Mutating a nanobody against 2-iminobutanoate/2-iminopropanoate deaminase

The target is 2-iminobutanoate/2-iminopropanoate deaminase, an enzyme that breaks down reactive intermediates of amino acid metabolism. The site is a mostly helical surface that mixes acidic, polar and hydrophobic side chains.

Target sequence: MKLIYTDQAPAAVGPYSQAVQLSNGFLYISGQLGFDPKTMVLGTDIQTQASQVLANINAILIAANYNKNNVVKTTILLKDINDFSVVNEVYETFFGLHKPARSTFAVKDLPKAGLVEIEIIAFK

Starting nanobody: QVQLQESGGGLVQPGGSLRLSCAASGSIFSIYIMGWYRQPPGKQREWVATITSRGNTRYADSVKGRFAISRDNAKNTVYLQMNDLKPEDTAVYYCNASKGMDESWGQGTQVTVSS

Folding the sequences together gives this model.
Amino acid sequence: MKLIYTDQAPAAVGPYSQAVQLSNGFLYISGQLGFDPKTMVLGTDIQTQASQVLANINAILIAANYNKNNVVKTTILLKDINDFSVVNEVYETFFGLHKPARSTFAVKDLPKAGLVEIEIIAFK
Amino acid sequence: QVQLQESGGGLVQPGGSLRLSCAASGSIFSIYIMGWYRQPPGKQREWVATITSRGNTRYADSVKGRFAISRDNAKNTVYLQMNDLKPEDTAVYYCNASKGMDESWGQGTQVTVSS
Repeated sequence: MKLIYTDQAPAAVGPYSQAVQLSNGFLYISGQLGFDPKTMVLGTDIQTQASQVLANINAILIAANYNKNNVVKTTILLKDINDFSVVNEVYETFFGLHKPARSTFAVKDLPKAGLVEIEIIAFK
Repeated sequence: QVQLQESGGGLVQPGGSLRLSCAASGSIFSIYIMGWYRQPPGKQREWVATITSRGNTRYADSVKGRFAISRDNAKNTVYLQMNDLKPEDTAVYYCNASKGMDESWGQGTQVTVSS
């Protein structure tokens, strides 16, 4: 089991890793919030946060020597379900023709007053 | 990258209406998420409204029911209809186009709500 780290995504500031890679080819990426990895400032609106979440995920994939086409499952957590259409368009732009399995649902709150959080599972 | 130009700002009395326009050029407008932001005097820029490429809309709580965002993909233009204007709506209004991390801003248009 290998712990993944990159400074191109927000540092893990608690009892978790950015990602965990298993010897069987599975990669588990912790749920990402829309923090800029340099400033640790959260974007001010849903489209900025969603774009940054996916950029953070992509940085972690690259650090583990995976790419977005290796993603098999996504889970999208929303503060407000009405933001789904905006997040979905940002998500579609990121994945292009690749279509992982997906769950999307609203939650009462996200850490640090986030508007969106996405976790992923990848396999290669 | 898309180029954006706002128009339609001006001076209006409280309770009045204005319609802002934002013309886009230089890229395929129809694939962009379009938005309006505003910067009140002495404050940070804040989000106002969003319209997706498929026409779904979202609004800041402060403008819900008073403002309407729309787009005309044939004219490469996004609009902000502002009704029941209040002094606190006074700001420079900016048009934004985004696709992923790619983002473009207009130069802004001044809206002043004053008696």

All structures and binding effects here are a model's predictions, and none has been measured. Numbering runs sequentially along each chain, with no antibody scheme. Mutated residues always belong to the nanobody, and the residues they touch belong to the target.

At the start, CDR2 lies along the target's N82 to E92 stretch, CDR3 reaches Q47, S51, A55 and T93, and the framework meets D45. Each step modifies the baseline, meaning the best design so far.

Step 1 combines I31->K, T50->I and M101->I. I31 in CDR1 has no steady contact, T50 in CDR2 grazes Q47 and V86, and M101 in CDR3 rests against S51, Q52 and A55. Predicted affinity drops, so the baseline stays. The variant has no reliable pose, and the contacts cannot tell us which mutation is responsible.

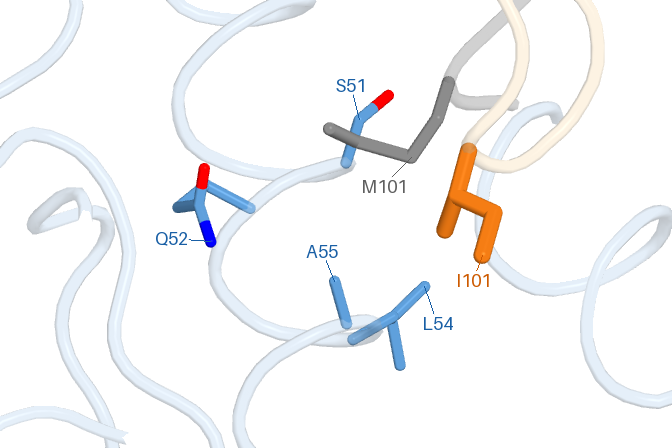
M101->I beside target S51, Q52, L54 and A55, with the old side chain gray, the new one orange and target residues blue. Dashes in these pictures mark polar contacts in a single prediction; the text follows the consensus of the predictions, so the two can differ.

Step 2 tries I33->M, T52->L and K99->Y. I33 in CDR1 touches E89, T52 in CDR2 sits against V86 and E89 and hydrogen bonds to the latter, and K99 in CDR3 lies on T93. Benchmarked against the baseline, the variant ranks far lower for predicted binding and is dropped. The model cannot place it with confidence. Leucine gives up threonine's hydroxyl, but that cost cannot be separated from the other changes.

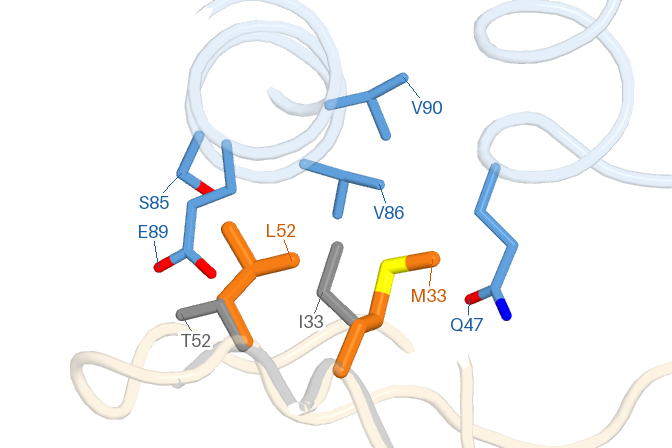
T52->L and I33->M overlaid on the baseline pose, near target Q47, S85, V86, E89 and V90.

Step 3 is I33->Y, T52->L and G100->H. I33 and T52 both contact E89, while G100 in CDR3 hydrogen bonds to S51 through its backbone. This binder is expected to stick far worse than the baseline and is discarded. No clear pose emerges. Two new rings, one replacing a residue with no side chain, may crowd the interface.

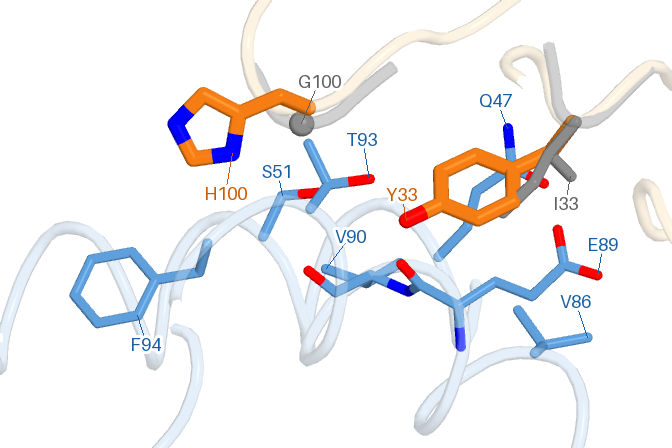
G100->H and I33->Y overlaid on the baseline pose, near target Q47, S51, E89, T93 and F94.

Step 4 makes T52->E, R58->H and K99->P. T52 bonds to E89, R58 in CDR2 forms salt bridges with D80 and D83 and touches N82, and K99 meets T93. Computed affinity falls sharply, and the baseline stands. The pose is uncertain, but charge is a plausible culprit: the variant puts a carboxylate near E89 and removes an arginine from an acidic patch. Proline could also distort CDR3.

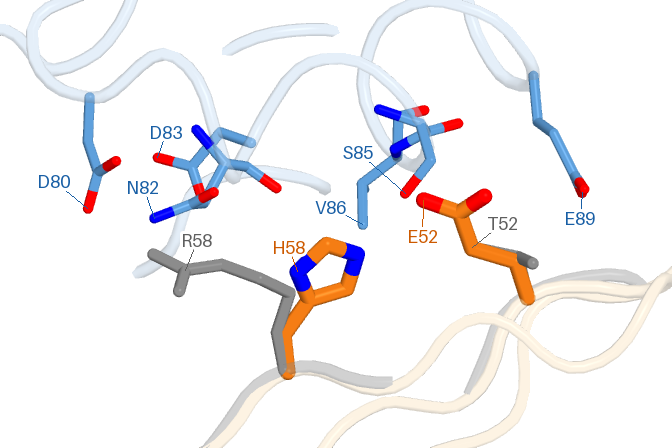
T52->E and R58->H overlaid on the baseline pose, near target D80, N82, D83, V86 and E89.

Step 5 brings S53->N, S98->T and G100->R. S53 in CDR2 hydrogen bonds to E89 through both backbone and side chain, S98 in CDR3 bonds to Q47, and the G100 backbone bonds to S51. The variant ranks far below the baseline in predicted binding and is set aside. It has no dependable pose. All three mutations enlarge small residues that lie within hydrogen bonding reach of the target, so room may be short.

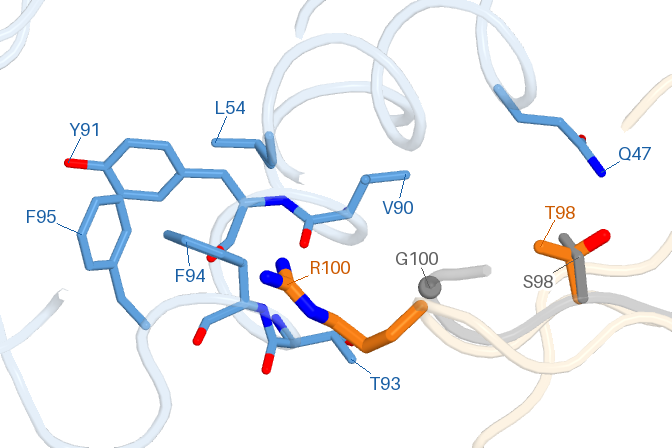
G100->R and S98->T overlaid on the baseline pose, near target Q47, L54, V90, T93 and F94.

Step 6 combines M34->I, T52->L and S98->L. M34 in CDR1 has no steady contact, T52 touches V86 and bonds to E89, and S98 bonds to Q47. This binder is predicted to stick better and becomes the baseline. L52 now rests on S85 and V86, L98 covers Q47 and S51, and I34 stays out of contact.

The surroundings shift too. Nanobody Y37 gains a hydrogen bond to T48 and M101 reaches N58 and F94, while nanobody N56 leaves S85 and R58 loses its D80 salt bridge and its packing on N82. Better nonpolar packing may outweigh the lost polar bonds, though no single mutation can take the credit. T52->L was also in steps 2 and 3, so its partners seem to matter.

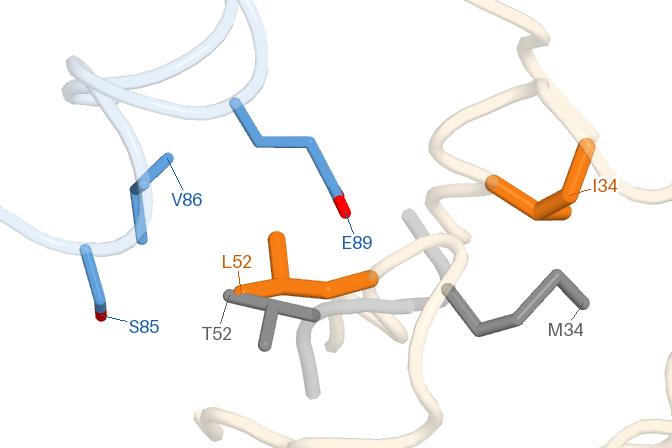
T52->L and M34->I, with target S85, V86 and E89.

Step 7 tests M101->I alone, where the methionine now touches A55, N58 and F94. Modelled affinity improves, and the mutation is carried forward. I101 nestles against L54, A55 and F94. A compact, branched side chain probably suits this hydrophobic patch better than flexible methionine. Its poor showing in step 1 may reflect the accompanying mutations or the earlier background.

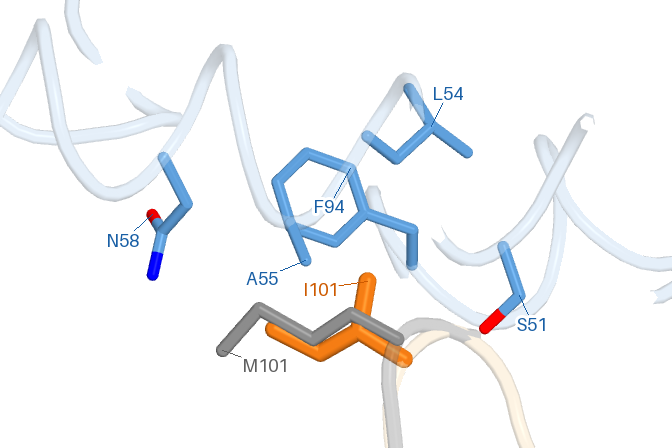
M101->I among target S51, L54, A55, N58 and F94.

Step 8 tries I33->L, K99->Q and I101->Y. I33 contacts E89, K99 only brushes T93, and I101 sits on L54, A55 and F94. Against the baseline, the variant ranks far lower for predicted binding and is not kept. The model finds no convincing pose. Tyrosine may be too large for the patch that holds isoleucine, although it is not tested alone.

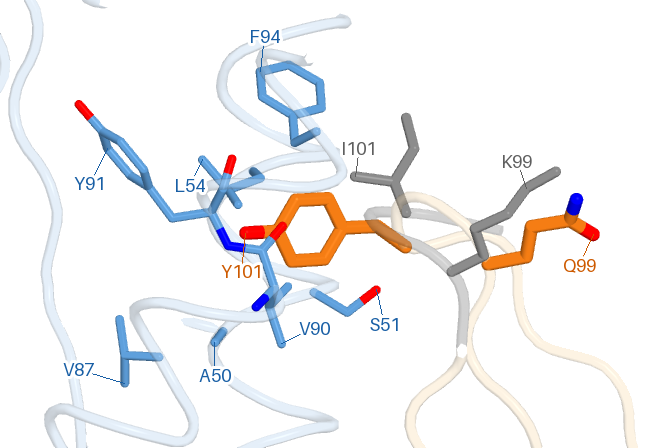
I101->Y and K99->Q overlaid on the baseline pose, near target S51, L54, V90, Y91 and F94.

Step 9 is L52->T, R58->Y and I101->L. L52 lies across S85, V86 and E89. R58 forms a salt bridge with D83, bonds to the N82 backbone and touches V86, and I101 occupies the F94 patch. The binder is expected to hold on far more weakly, so the baseline stays. Its placement is unreliable. As in step 4, losing arginine's charge near D83 is a reasonable suspect, but two packing residues change with it.

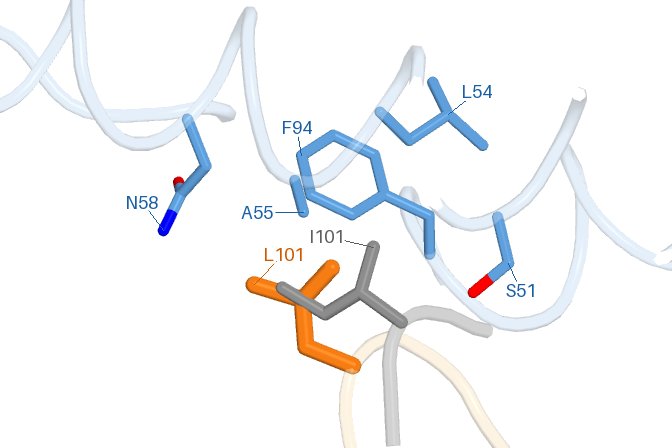
I101->L among target S51, L54, A55, N58 and F94.

Step 10 makes I33->M, K99->Y and E103->H. I33 touches E89, K99 grazes T93, and E103 in CDR3 makes only glancing contact with T48. Predicted affinity rises, and all three join the baseline. M33 spreads over Q47, V86, E89 and V90, Y99 lies on T93, and H103 hydrogen bonds to S51. Nanobody W47 also picks up Q47, and the G100 backbone gains a bond to T93.

Methionine's reach likely helps it bridge the two helical stretches, and removing a glutamate may suit this acidic surface. Notably, the baseline now contains every mutation from step 2, which suggests that they depend on the other changes.

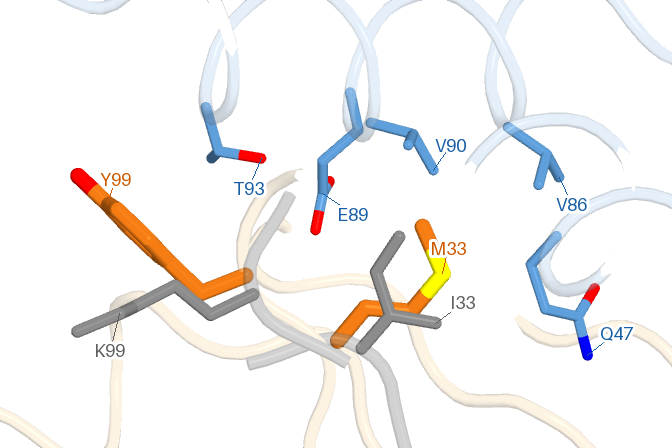
I33->M and K99->Y, with target Q47, V86, E89, V90 and T93.

Step 11 brings R54->Y, L98->F and G100->L. R54 in CDR2 forms a salt bridge with E92, L98 covers Q47 and S51, and the G100 backbone bonds to S51 and T93. The variant ranks far below the baseline in computed binding and is dropped. No trustworthy pose results. Extra bulk at 98 and 100 could keep CDR3 from settling against the helices.

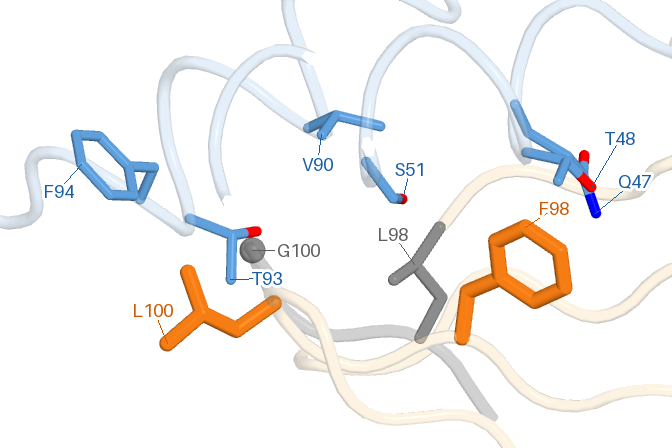
G100->L and L98->F near target Q47, T48, S51, V90, T93 and F94.

Step 12 is Y99->W alone, replacing a ring that rests on T93. The binder is predicted to stick about as well as the baseline, which keeps its tyrosine. Tryptophan also touches only T93, so the larger ring apparently finds nothing more to grip.

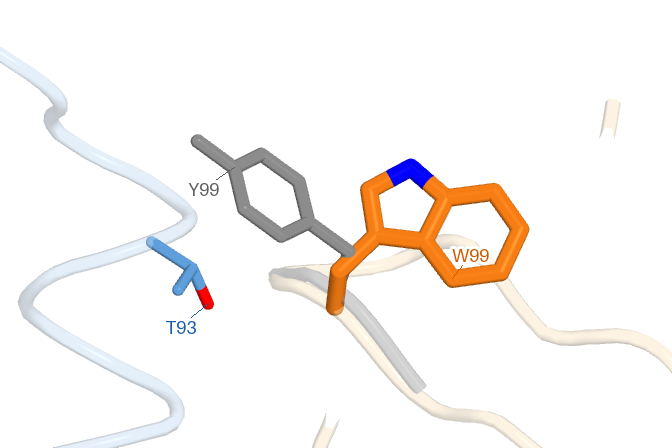
Y99->W beside target T93.

Step 13 tests T50->I, where the threonine now packs against Q47 and hydrogen bonds to it. Expected affinity is essentially unchanged, and T50 stays. Isoleucine contacts Q47 and V86 without the hydrogen bond, and nanobody M33 loses touch with V90. The gains and losses seem to cancel.

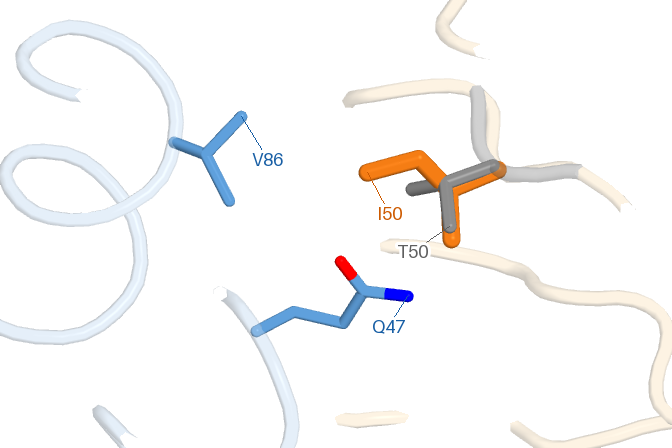
T50->I with target Q47 and V86.

Step 14 isolates G100->H, at the glycine whose backbone bonds to S51 and T93. The variant ranks lower than the baseline for predicted binding, so glycine remains. H100 keeps the T93 bond but loses the one to S51, while nanobody M33 slips off V90 and R58 off V86. A side chain here probably nudges the binder out of position, which would also fit steps 3, 5 and 11.

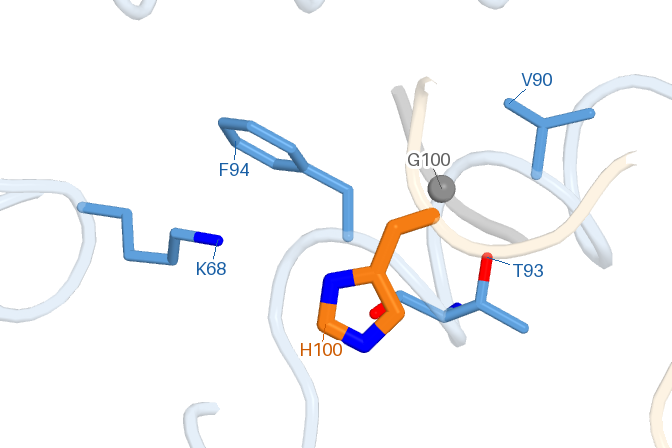
G100->H near target K68, V90, T93 and F94.

Step 15 combines M33->I, L52->T and Y99->R. M33 spans Q47, V86, E89 and V90, L52 covers S85, V86 and E89, and Y99 rests on T93. This binder is modelled as sticking worse and is not adopted. I33 retains only Q47 and E89, T52 only V86, and R99 still meets T93.

Nanobody R58 regains its D80 salt bridge and packing on N82, but gives up V86 and its bond to the N82 backbone. Nanobody N56 returns to S85, and W47 leaves Q47. Thinner packing around V86 and V90 is the likely cost, and the restored salt bridge does not appear to repay it.

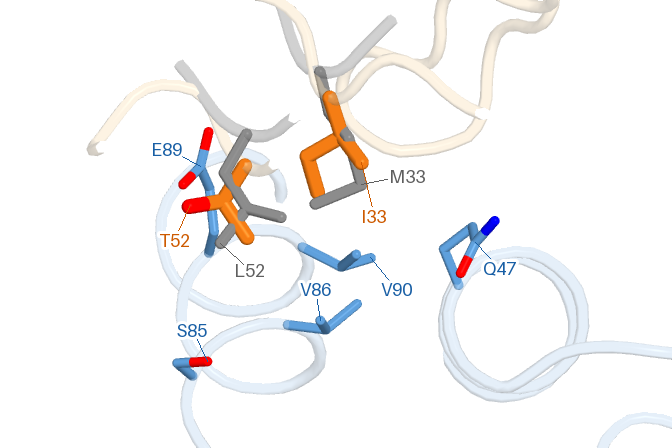
M33->I and L52->T, with target Q47, S85, V86, E89 and V90.

Step 16 is R54->S, at the arginine paired with E92. Predicted affinity stays about the same, and the baseline is retained. Serine loses the salt bridge and just skims E89. That ion pair presumably adds little, as is common when charges remain exposed to water.

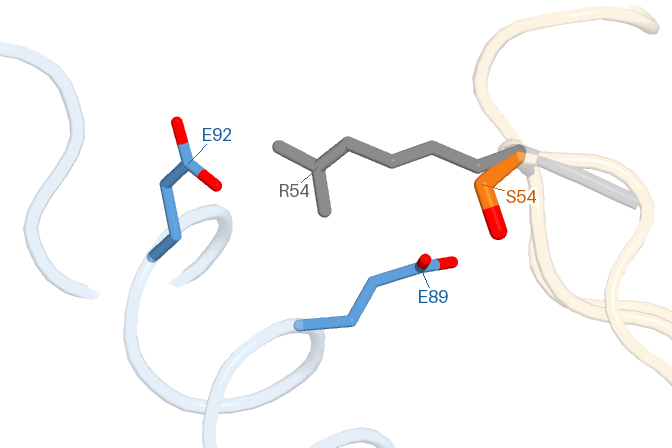
R54->S near target E89 and E92.

Step 17 tries Y99->V, again at the residue lying on T93. The variant ranks roughly level with the baseline in predicted binding, so tyrosine stays. Valine reaches T93 too, which suggests that this contact needs no aromatic ring.

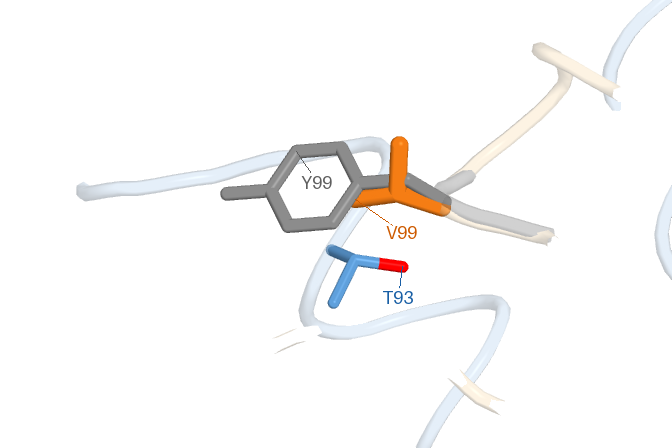
Y99->V beside target T93.

The best design overall is the one from step 10, carrying I33->M, M34->I, T52->L, S98->L, K99->Y, M101->I and E103->H. It has a confidently modelled interface and is predicted to bind far better than the start.

Final nanobody: QVQLQESGGGLVQPGGSLRLSCAASGSIFSIYMIGWYRQPPGKQREWVATILSRGNTRYADSVKGRFAISRDNAKNTVYLQMNDLKPEDTAVYYCNALYGIDHSWGQGTQVTVSS

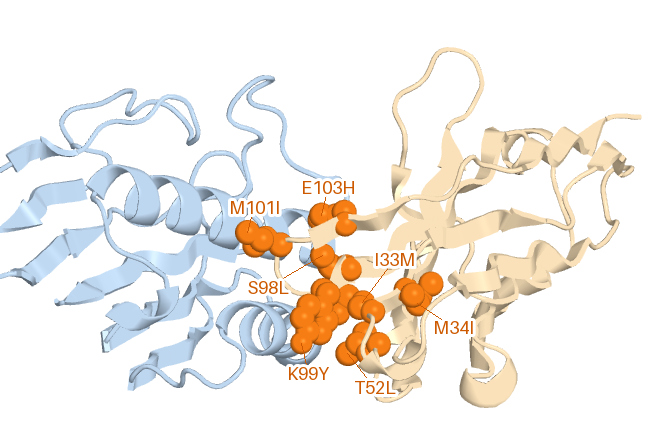
The final complex, with the target pale blue, the nanobody pale orange and side chains that differ from the start as orange spheres.

For this target, the predictions favor aliphatic packing across the helices. The clearest single gain is isoleucine at nanobody position 101, against target L54, A55 and F94. Methionine at 33 and leucine at 52 cover the target's V86 and E89 region, and leucine at 98 covers Q47 and S51, though these are supported only in combinations. Glycine is favored at 100, where the backbone bonds to target S51 and T93.

Polar contacts frame that core: nanobody R58 with target D83, S53 with E89, H103 with S51, and framework Y37 and W47 around D45. These look worth preserving, although none is tested alone. There is more freedom at nanobody position 50 (threonine or isoleucine), 54 (arginine or serine) and 99 (tyrosine, tryptophan or valine). The predictions argue against larger residues at 100 and, less firmly, against aromatic rings at 33, 98 or 101, an acid at 52, or giving up the arginine at 58.